# An antibody interface on ribosomal protein bS18

The surface this antibody covers centres on a loop rich in serine and flanked by short helical stretches, with hydrophobic side chains lying among lysines and arginines. It belongs to the target, bS18, a protein of the bacterial small ribosomal subunit. The binder is an Fv, made of the variable domains of a heavy chain (HC) and a light chain (LC). Every structure and binding outcome here comes from computation, not measurement.

Target sequence: MNKKSGRDSGLAMPKRRKSDPLVAAKIEFVDYKDVNLLRKFLSESGKILPARITGTSRTNQRMITKAIKRARAIGLLPFSGNS

Starting binder: VH: QVQLVQSGAEVKKPGSSVKVSCKASGGIISSRVISWVRQAPGQGLEWMGWILPALGYANYAQKFQGRVIITADESSNTAYMELNSLKSEDTAVYYCAKINLDSGSDDDDDWVLPFDIWGQGTMVTVSS VL: DIVLTQTPLSLPVSLGDQASISCRSSQSLVSSNGTNHLHWYLQKPGQSPKLLIYKGSTRASGVPDRFSGSGSGTDFTLKISRVEAEDLGVYFCSQDTHDHPPTFGAGTKLELK

The predicted pose of the binder on its target:
């Protein structure tokens, strides 16, 4: 990869929350196969944590949620608890 | 069952700092939200902030913003609360507590955040 | 910040009495989904707080049936049907509504007459 997934370009980029974990890691897109990353956004019971808890921006929260749901669909991550 | 064990009591001078540890056993803190709550002698409970260790994201009560630093070390399964520029009114028992996240849902942002497991508390006394 | 007002501040009882503790909020604690963001804790003398009731009425694991929570919106009640010695201590309500930092009531001390 000729550059890392995600990049903070400093003063020229649109403002993003500095507490956002994807911004901090300079991740611009989330690979649904990266289960180690995705697990960081799950509760102990496997539920997708809300942005209030993770500090994730609205855009990045949607991307994380989509990636987790894809990973669940192919068996890489468990579904959240109880029906 | 998860247990939270805190570091021992401390006596501090005004202007100094304290760092209280909160070690989890019987479970991993990475996917858990660890909150810090203090109780001055004979007083009620006051929320200070929380951390999600897996992401290193801490959220602070506005009263403590700039004086408190909440961190976690996943390798030692330990959360920390550091309070700087101590004053006599900071004399209190400091608790760590785990938030129970099991009431949440993927499609529902209506989360309750009860503190279901508490550490034993750490008395911090600030006096000259 | 949301203020929680507990009454009474001190509740003298005899063992076996029914006890009732009120928590009143400065703002509604019910979400659009109908969830009450109100919890109850007991702090026994010399101990850390323990969760008793969450979401207004749900008993935490291991909490006896004699404890019940009721109410919605701004007015909540914790009842103990038959007070036992192990129930003595200070009861706190707390809230965690989404737009506000968590806050606690000042406590109600349940004590023997």
């Amino acid at each position: 990869m000729n550059k890392k997934s995600g990049r903070d370009s400093g003063l020229a980029m649109p403002k993003r929350r500095k507490s956002d974990p994807l911004v901090a890691a300079k991740i611009e897109f989330v690979d649904y196969k990266d289960v180690n990353l995705l697990r960081k956004f799950l509760s102990e019971s496997g539920k997708i944590l809300p942005a209030r808890i993770t500090g994730t921006s609205r855009t990045n929260q949607r991307m994380i949620t989509k990636a987790i749901k894809r990973a669940r669909a192919i068996g890489l991550l468990p579904f959240s608890g109880n029906s | 069952q998860v247990q939270l064990v805190q570091s021992g009591a401390e006596v501090k001078k005004p202007g100094s700092s304290v760092k209280v540890s909160c070690k989890a056993s019987g479970g991993i803190i990475s996917s858990r939200v660890i909150s810090w709550v203090r109780q001055a002698p004979g007083q009620g409970l006051e929320w200070m902030g929380w951390i999600l260790p897996a992401l290193g994201y801490a959220n602070y009560a506005q009263k403590f913003q700039g004086r408190v630093i909440i961190t976690a070390d996943e390798s030692s399964n330990t959360a920390y609360m550091e309070l700087n520029s101590l004053k006599s009114e900071d004399t209190a028992v400091y608790y760590c507590a785990k938030i129970n996240l099991d009431s949440g849902s993927d499609d529902d942002d209506d989360w309750v955040l009860p503190f279901d497991i508490w550490g034993q508390g750490t008395m911090v006394t600030v006096s000259s | 910040d949301i203020v929680l007002t507990q009454t009474p501040l001190s509740l003298p009882v005899s063992l076996g009495d029914q006890a009732s503790i009120s928590c009143r909020s400065s703002q509604s604690l019910v979400s659009s989904n109908g969830t009450n963001h109100l919890h109850w804790y007991l702090q026994k003398p010399g101990q850390s707080p323990k969760l008793l009731i969450y979401k207004g009425s749900t008993r935490a694991s291991g909490v006896p049936d004699r404890f019940s929570g009721s109410g919605s919106g701004t007015d909540f009640t914790l009842k103990i049907s038959r007070v036992e010695a192990e129930d003595l201590g200070v009861y706190f309500c707390s809230q965690d509504t989404h737009d506000h930092p968590p806050t606690f009531g000042a406590g109600t001390k349940l004590e023997l007459k």

Numbering runs sequentially along each chain, without an antibody numbering scheme. Binder residues carry HC or LC, and all others belong to the target. Each design is built on, and compared with, the best so far, called the incumbent.

## CDR-H2 and CDR-H3 along the central loop

Given HC p.Tyr57Ser and HC p.Leu101Tyr, the first design is expected to fall short of the starting binder. HC Tyr57, in CDR-H2, lies against Ile53, Thr54 and Gly55, whereas serine offers only a hydrogen bond to the Thr54 backbone. In CDR-H3, HC Tyr101 keeps the leucine's contact with Ser43 and adds Leu49. Losing the broad ring at HC 57 may be the cost, but the pair cannot be separated.

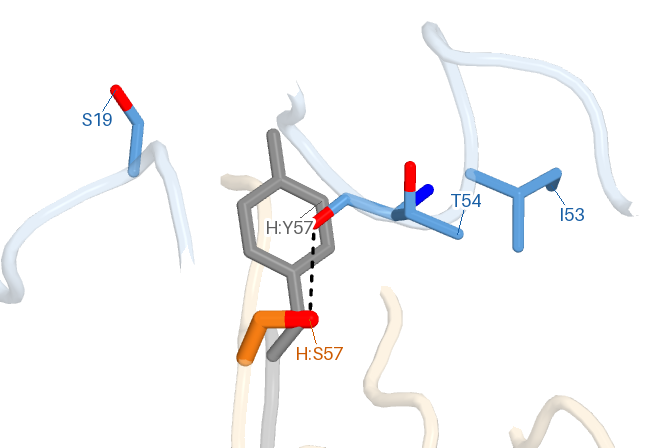
HC p.Tyr57Ser near Ser19, Ile53 and Thr54, with the old binder laid onto the new pose; in close-ups the old side chain is gray, the new one orange and the target's residues blue. Only one of the repeated predictions is pictured each time, with dashes for its possible hydrogen bonds; the text follows the consensus of the predictions, so the two can differ.

For HC p.Tyr57Asp alone, the predicted binding verdict is unfavorable. Aspartate gives up the ring's contacts and merely grazes Ser19. The pose shifts, and HC Leu52 loses Thr54. With the serine design, this suggests that a small polar group is a poor replacement for an aromatic face here.

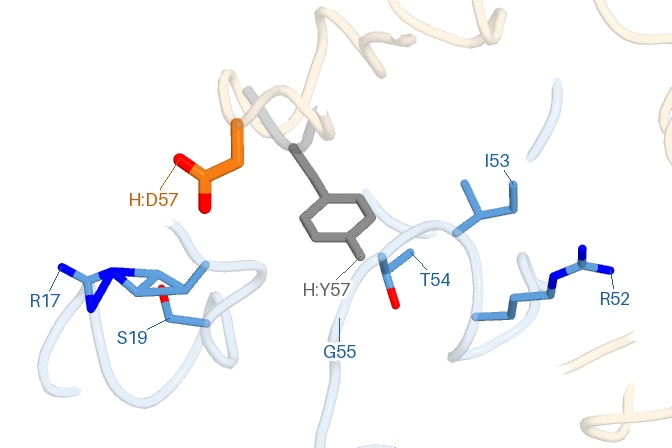
HC p.Tyr57Asp with Arg17, Ser19 and the stretch from Arg52 to Gly55.

In the model, HC p.Asp102Gly appears to compromise binding. This CDR-H3 position keeps its backbone hydrogen bond to Lys47 but loses its bond to Ser45. The pose moves, with HC Trp111 leaving Leu49 and gaining a backbone bond to Arg52. Glycine removes a hydrogen-bond acceptor and adds flexibility, either of which could unsettle the loop.

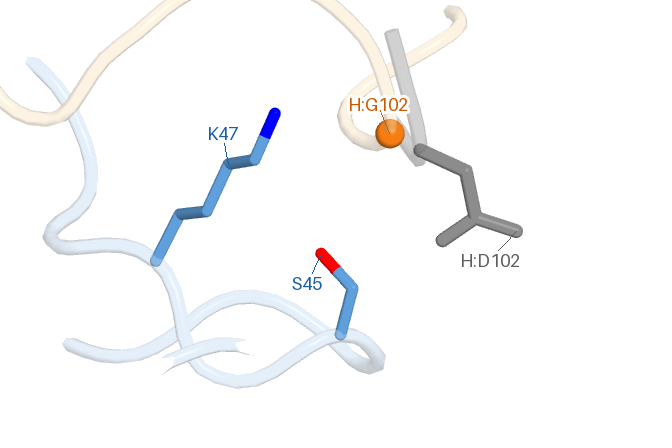
HC p.Asp102Gly beside Ser45 and Lys47.

Set against the incumbent, the design with HC p.Val33Phe and HC p.Leu52Trp is predicted to bind far more weakly. In the incumbent, HC Val33 of CDR-H1 touches Ile53, and HC Leu52 of CDR-H2 touches Leu49 and Thr54. The variant has no reliable pose, so its contacts cannot be read. Two added rings may crowd this patch.

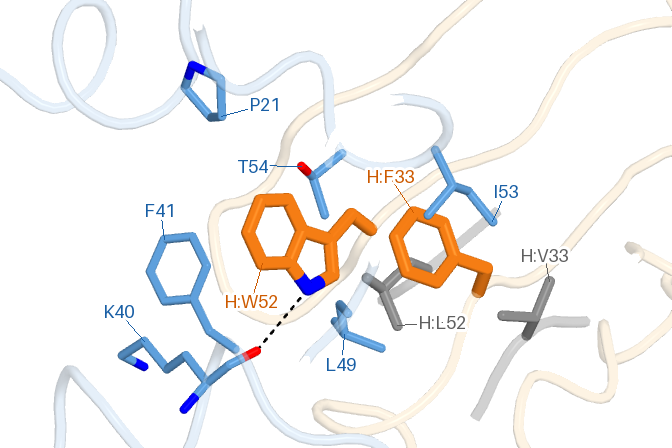
HC p.Val33Phe and HC p.Leu52Trp with Pro21, Lys40, Phe41, Leu49, Ile53 and Thr54.

If HC p.Asp102Asn and HC p.Gly104His are introduced, binding is predicted to weaken. Both CDR-H3 positions retain their backbone bonds to Lys47, and asparagine still bonds to Ser45, so the contacts do not explain the result. Losing a negative charge near a lysine or restricting a glycine's backbone could matter.

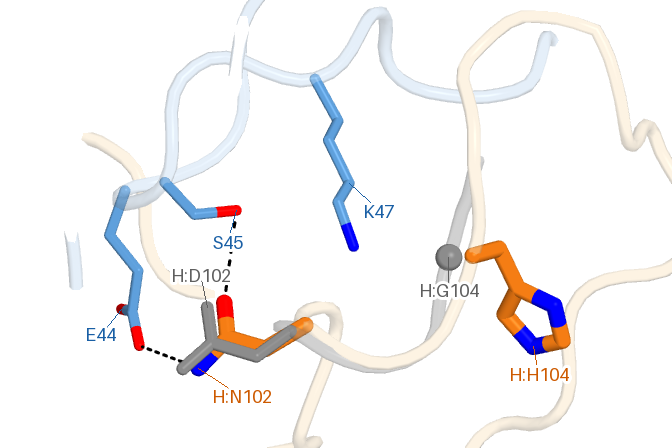
HC p.Asp102Asn and HC p.Gly104His near Glu44, Ser45 and Lys47.

## Around Glu44 and Lys47

With HC p.Arg32Phe, predicted affinity decreases. HC Arg32, in CDR-H1, forms a salt bridge with Glu44, while phenylalanine simply rests against it. A nonpolar ring pressed against a carboxylate offers no charge compensation, which plausibly makes this a poor exchange.

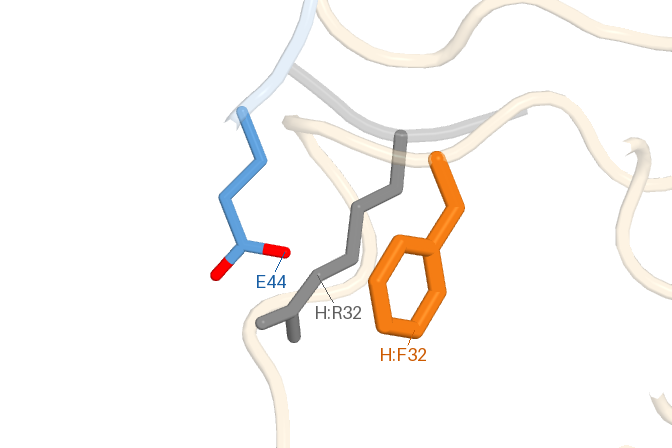
HC p.Arg32Phe next to Glu44.

Given HC p.Gly104Asp and HC p.Pro114Leu, the design is expected to roughly equal the incumbent, which stays. Neither new CDR-H3 residue holds a steady target contact, nor did the proline. HC 102 and HC 104 lose their backbone bonds to Lys47, and HC Asp106 lets go of Ile48. In return, HC Asp106 forms a salt bridge with Lys69, LC Asp96 forms one with Arg52, and HC Trp111 gains a backbone bond to Arg52. Gains and losses seem to cancel.

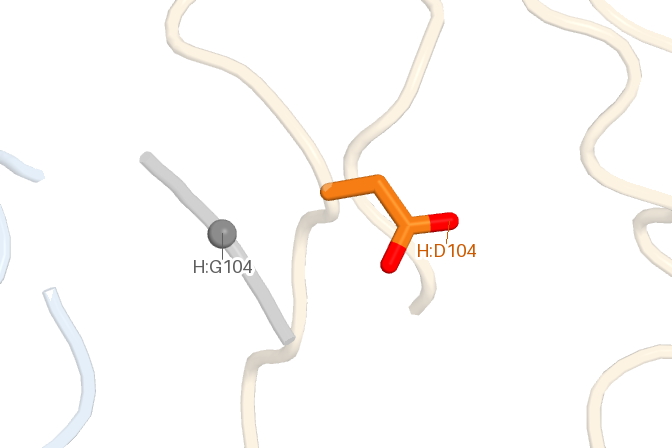
HC p.Gly104Asp, with the old binder laid onto the new pose and no target residue close enough to draw.

Looking at HC p.Arg32Gln with HC p.Leu55Ile, the computed verdict is unfavorable. The Glu44 salt bridge becomes a hydrogen bond, and HC Ser31 adds another. In CDR-H2, isoleucine meets the same residues as leucine (Pro21, Lys40, Phe41 and Thr54), although HC Ala54 loses Lys40. Either the lost charge or the altered branching could be responsible.

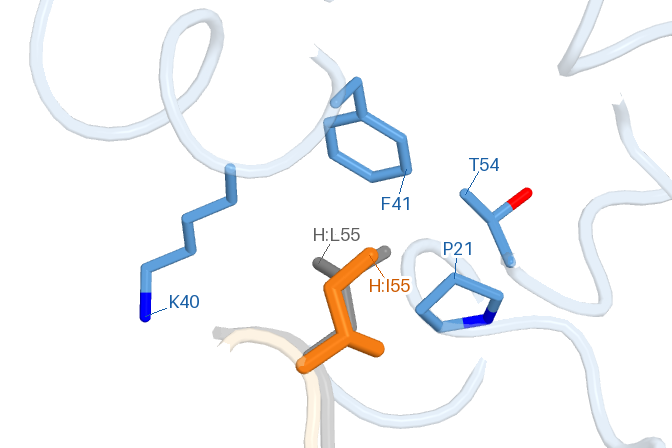
HC p.Leu55Ile among Pro21, Lys40, Phe41 and Thr54.

## The basic flank and the hydrophobic patch

Together, HC p.Leu101Arg and HC p.Asp106Val appear to compromise modelled binding severely. In the incumbent's CDR-H3, HC Leu101 touches Ser43, while HC Asp106 lies against Ile48, hydrogen-bonds to its backbone and pairs with Arg72. The variant cannot be placed with confidence. Valine can make neither polar interaction, and both substitutions make the loop less negative, probably a liability against so basic a target.

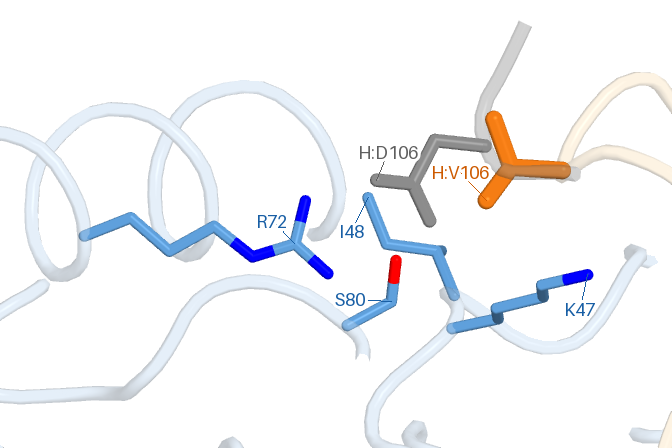
HC p.Asp106Val with Lys47, Ile48, Arg72 and Ser80.

Compared with the incumbent, the design carrying HC p.Arg32Ser and HC p.Leu52Asp is predicted to bind much more weakly. Again no trustworthy pose emerges. The pair removes the arginine that bridges to Glu44 and puts a carboxylate where leucine meets Leu49 and Thr54. Burying a charge there would be costly, though its share of the loss is unknown.

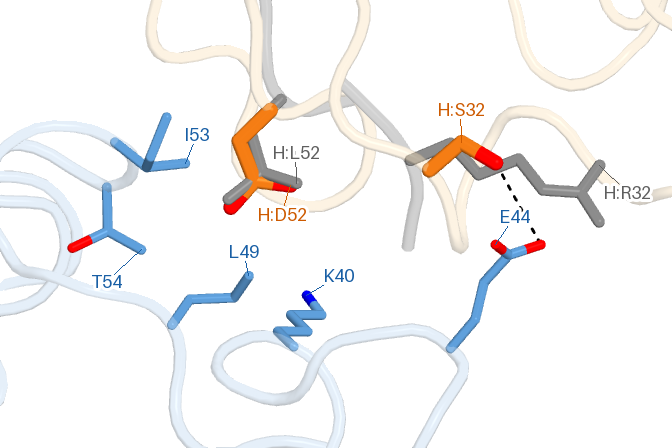
HC p.Arg32Ser and HC p.Leu52Asp with Lys40, Glu44, Leu49, Ile53 and Thr54.

If HC p.Asp106Glu and LC p.Asp96Tyr are introduced, predicted binding stays about the same, and the incumbent stands. Glutamate preserves the Arg72 salt bridge and lies against Lys47 and Ile48, but drops the bond to the Ile48 backbone. In CDR-L3, LC 96 loses its backbone bond to Arg52, while HC Trp111 gains one. Keeping an acid opposite Arg72 may be what makes the change at HC 106 tolerable.

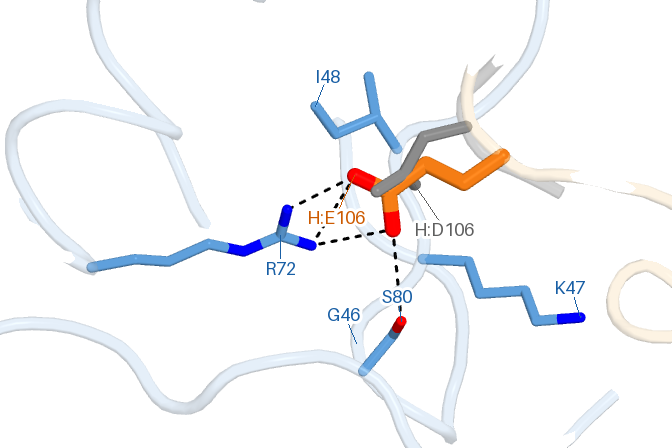
HC p.Asp106Glu near Gly46, Lys47, Ile48, Arg72 and Ser80.

With HC p.Leu55Glu and HC p.Gly104Ser, affinity is expected to decrease. Glutamate keeps Lys40 but abandons Pro21, Phe41 and Thr54, and serine loses the backbone bond to Lys47. The pose shifts, taking HC Leu52 off Thr54, HC Ala54 off Lys40 and HC Tyr57 off Ile53. New contacts with Pro21, Ala51 and Arg52 apparently fail to compensate. A charged side chain probably suits the largely nonpolar site at HC 55 poorly.

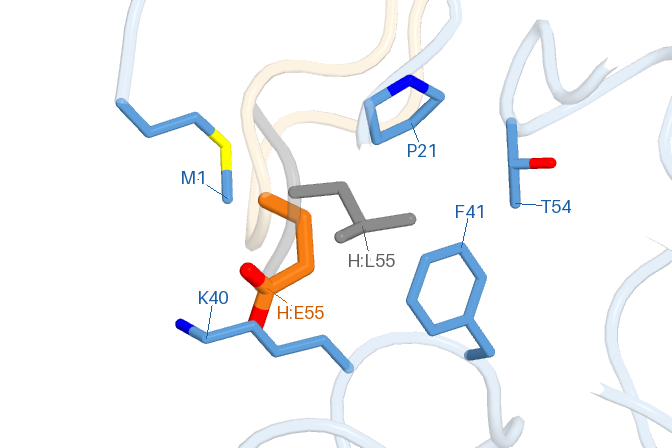
HC p.Leu55Glu with Met1, Pro21, Lys40, Phe41 and Thr54.

## CDR-H2 near Lys40 and Phe41

Given HC p.Gly56Asp and HC p.Ser103Asn, the design is expected to surpass the incumbent, and both substitutions carry forward. HC 56, in CDR-H2, has no steady target contact before or after, and HC 103, in CDR-H3, only brushes Lys47 in either form. The contacts leave the gain unexplained. Long-range attraction to the basic target or a change in loop conformation is possible.

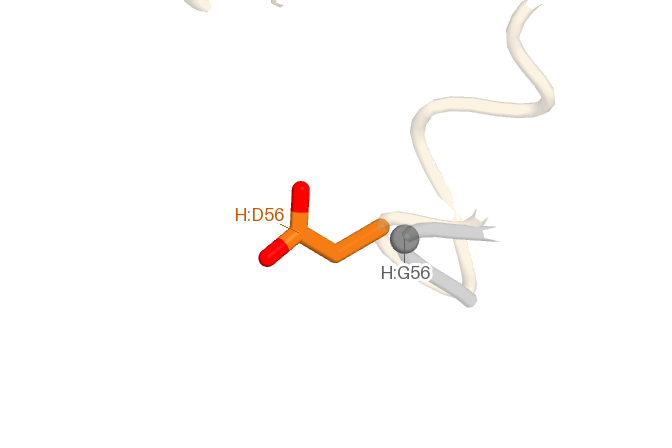
HC p.Gly56Asp, with no target residue near enough to be drawn.

For HC p.Leu55Phe, the predicted verdict is unfavorable. Phenylalanine touches Pro21, Lys40, Phe41 and Thr54 just as leucine does, but the pose shifts. The larger, rigid ring may fit only by displacing the binder, suggesting that shape matters here as well as hydrophobicity.

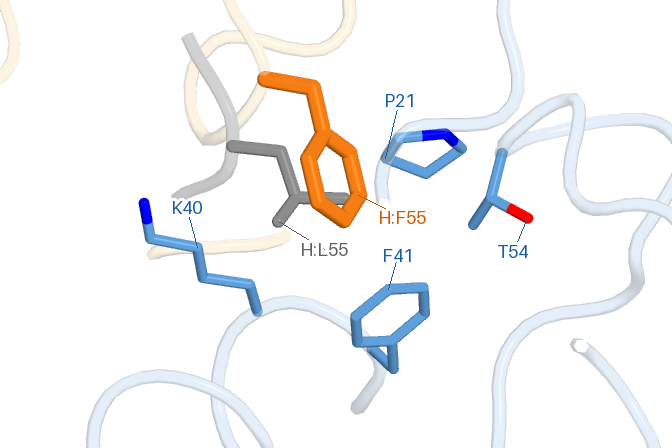
HC p.Leu55Phe among Pro21, Lys40, Phe41 and Thr54.

In the model, HC p.Leu52Tyr appears to boost binding, and this design becomes the incumbent. Tyrosine retains Leu49 and Thr54, extends to Lys40 and Ile53, and hydrogen-bonds to the Lys40 backbone. HC Ser31 gains a bond to Glu44, while HC Ala54 loses Lys40. A ring tipped with a hydroxyl seems to satisfy both the nonpolar patch and its polar edge. Aspartate lacks that ring, and the bulkier tryptophan lacks the hydroxyl, though neither was tried alone.

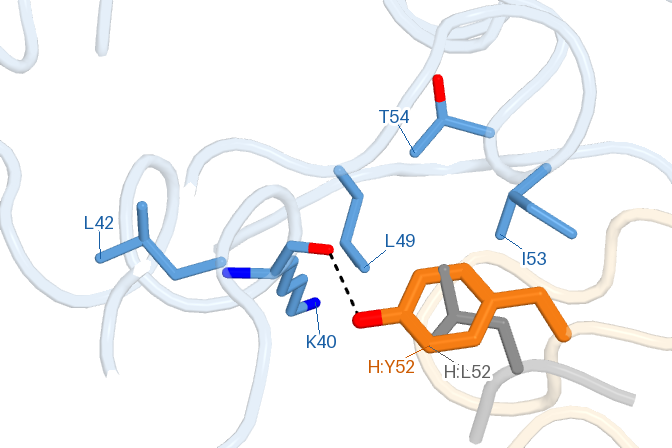
HC p.Leu52Tyr with Lys40, Leu42, Leu49, Ile53 and Thr54.

## Glu44, Arg52 and the light chain

Against this incumbent, the design with HC p.Arg32Ala and HC p.Leu113Glu is predicted to bind more weakly. Alanine gives up the Glu44 salt bridge and hardly reaches that residue. In CDR-H3, HC Leu113 lies against Arg52 and Ile53; glutamate adds a salt bridge to the former but loses the latter. LC His98 now touches and hydrogen-bonds to Arg52, while LC Asp96 loses its bond there. The new ion pair may not repay the lost contacts.

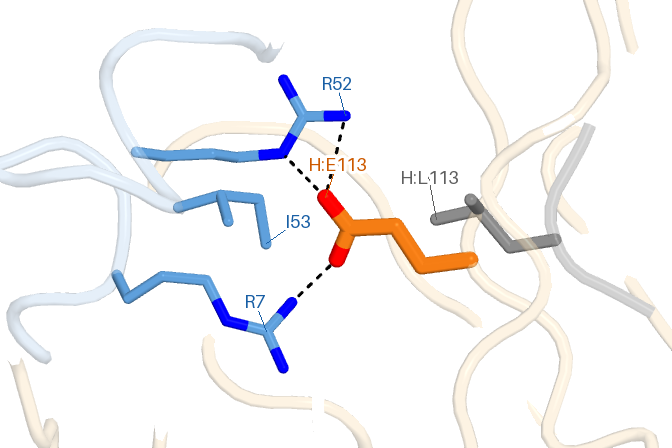
HC p.Leu113Glu with Arg7, Arg52 and Ile53.

If HC p.Arg32Leu and LC p.His98Pro are introduced, binding is predicted to improve, and both are kept. Leucine makes no steady target contact, so the Glu44 salt bridge is evidently dispensable in this setting. In CDR-L3, proline settles against Arg52, which histidine only skims. Its ring may cradle the arginine's aliphatic stem and stiffen the loop. That could outweigh a cost at HC 32, but neither substitution is isolated.

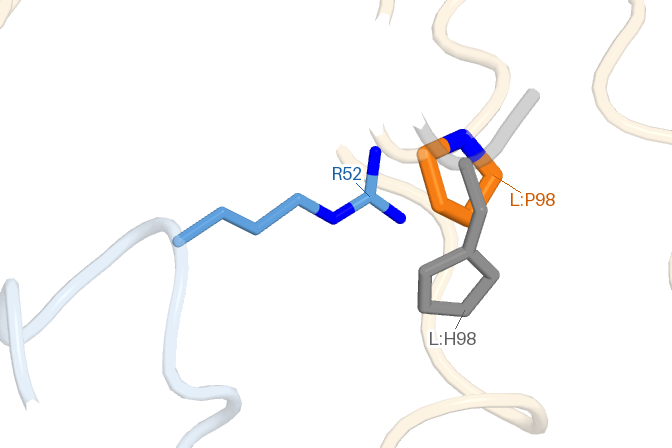
LC p.His98Pro beside Arg52.

## The interface as a whole

This last design is the best overall, with a confidently modelled interface and predicted binding far better than the starting binder's. It carries HC p.Arg32Leu, HC p.Leu52Tyr, HC p.Gly56Asp, HC p.Ser103Asn and LC p.His98Pro.

Final binder: VH: QVQLVQSGAEVKKPGSSVKVSCKASGGIISSLVISWVRQAPGQGLEWMGWIYPALDYANYAQKFQGRVIITADESSNTAYMELNSLKSEDTAVYYCAKINLDNGSDDDDDWVLPFDIWGQGTMVTVSS VL: DIVLTQTPLSLPVSLGDQASISCRSSQSLVSSNGTNHLHWYLQKPGQSPKLLIYKGSTRASGVPDRFSGSGSGTDFTLKISRVEAEDLGVYFCSQDTPDHPPTFGAGTKLELK

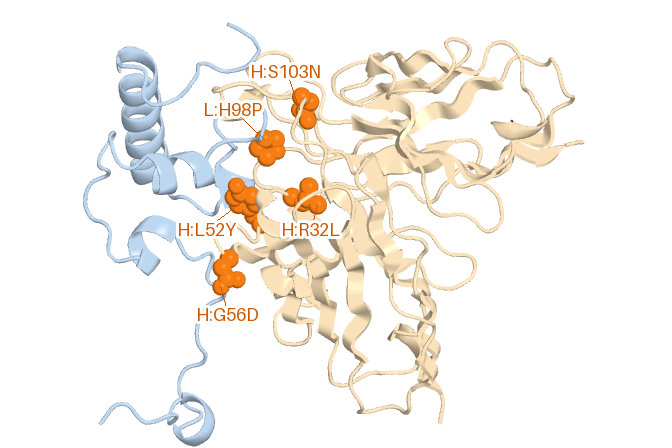
The whole final complex, with the target pale blue, the binder pale orange and side chains that differ from the start as orange spheres.

The predictions favor close-fitting hydrophobic coverage of Leu49, Ile53, Thr54 and the neighboring Pro21 and Phe41. CDR-H2 supplies much of it through tyrosine at HC 52, which also bonds to the Lys40 backbone, leucine at HC 55 and tyrosine at HC 57. HC Val33, HC Trp50 and HC Leu113 also cover Ile53, and HC Leu101 meets Leu49. HC Trp111 spans Lys47 to Pro50, although it and HC Trp50 were never varied.

Along the basic flank, the predictions favor an acid at HC 106 facing Arg72, with HC Asp102 and HC Gly104 making backbone bonds to Lys47. In the final model, HC Asp108 also bonds to Ala51 and Gln61, LC Asp96 and LC Pro98 help hold Arg52, and HC Ser31 engages Glu44 without a salt bridge.

The predictions disfavor small polar residues at HC 57, glycine at HC 102, and phenylalanine at HC 32 or HC 55. With less certainty, because these substitutions come in pairs, they also argue against acids at HC 52, HC 55 or HC 113, bulky rings at HC 33 and HC 52 together, and making CDR-H3 less acidic.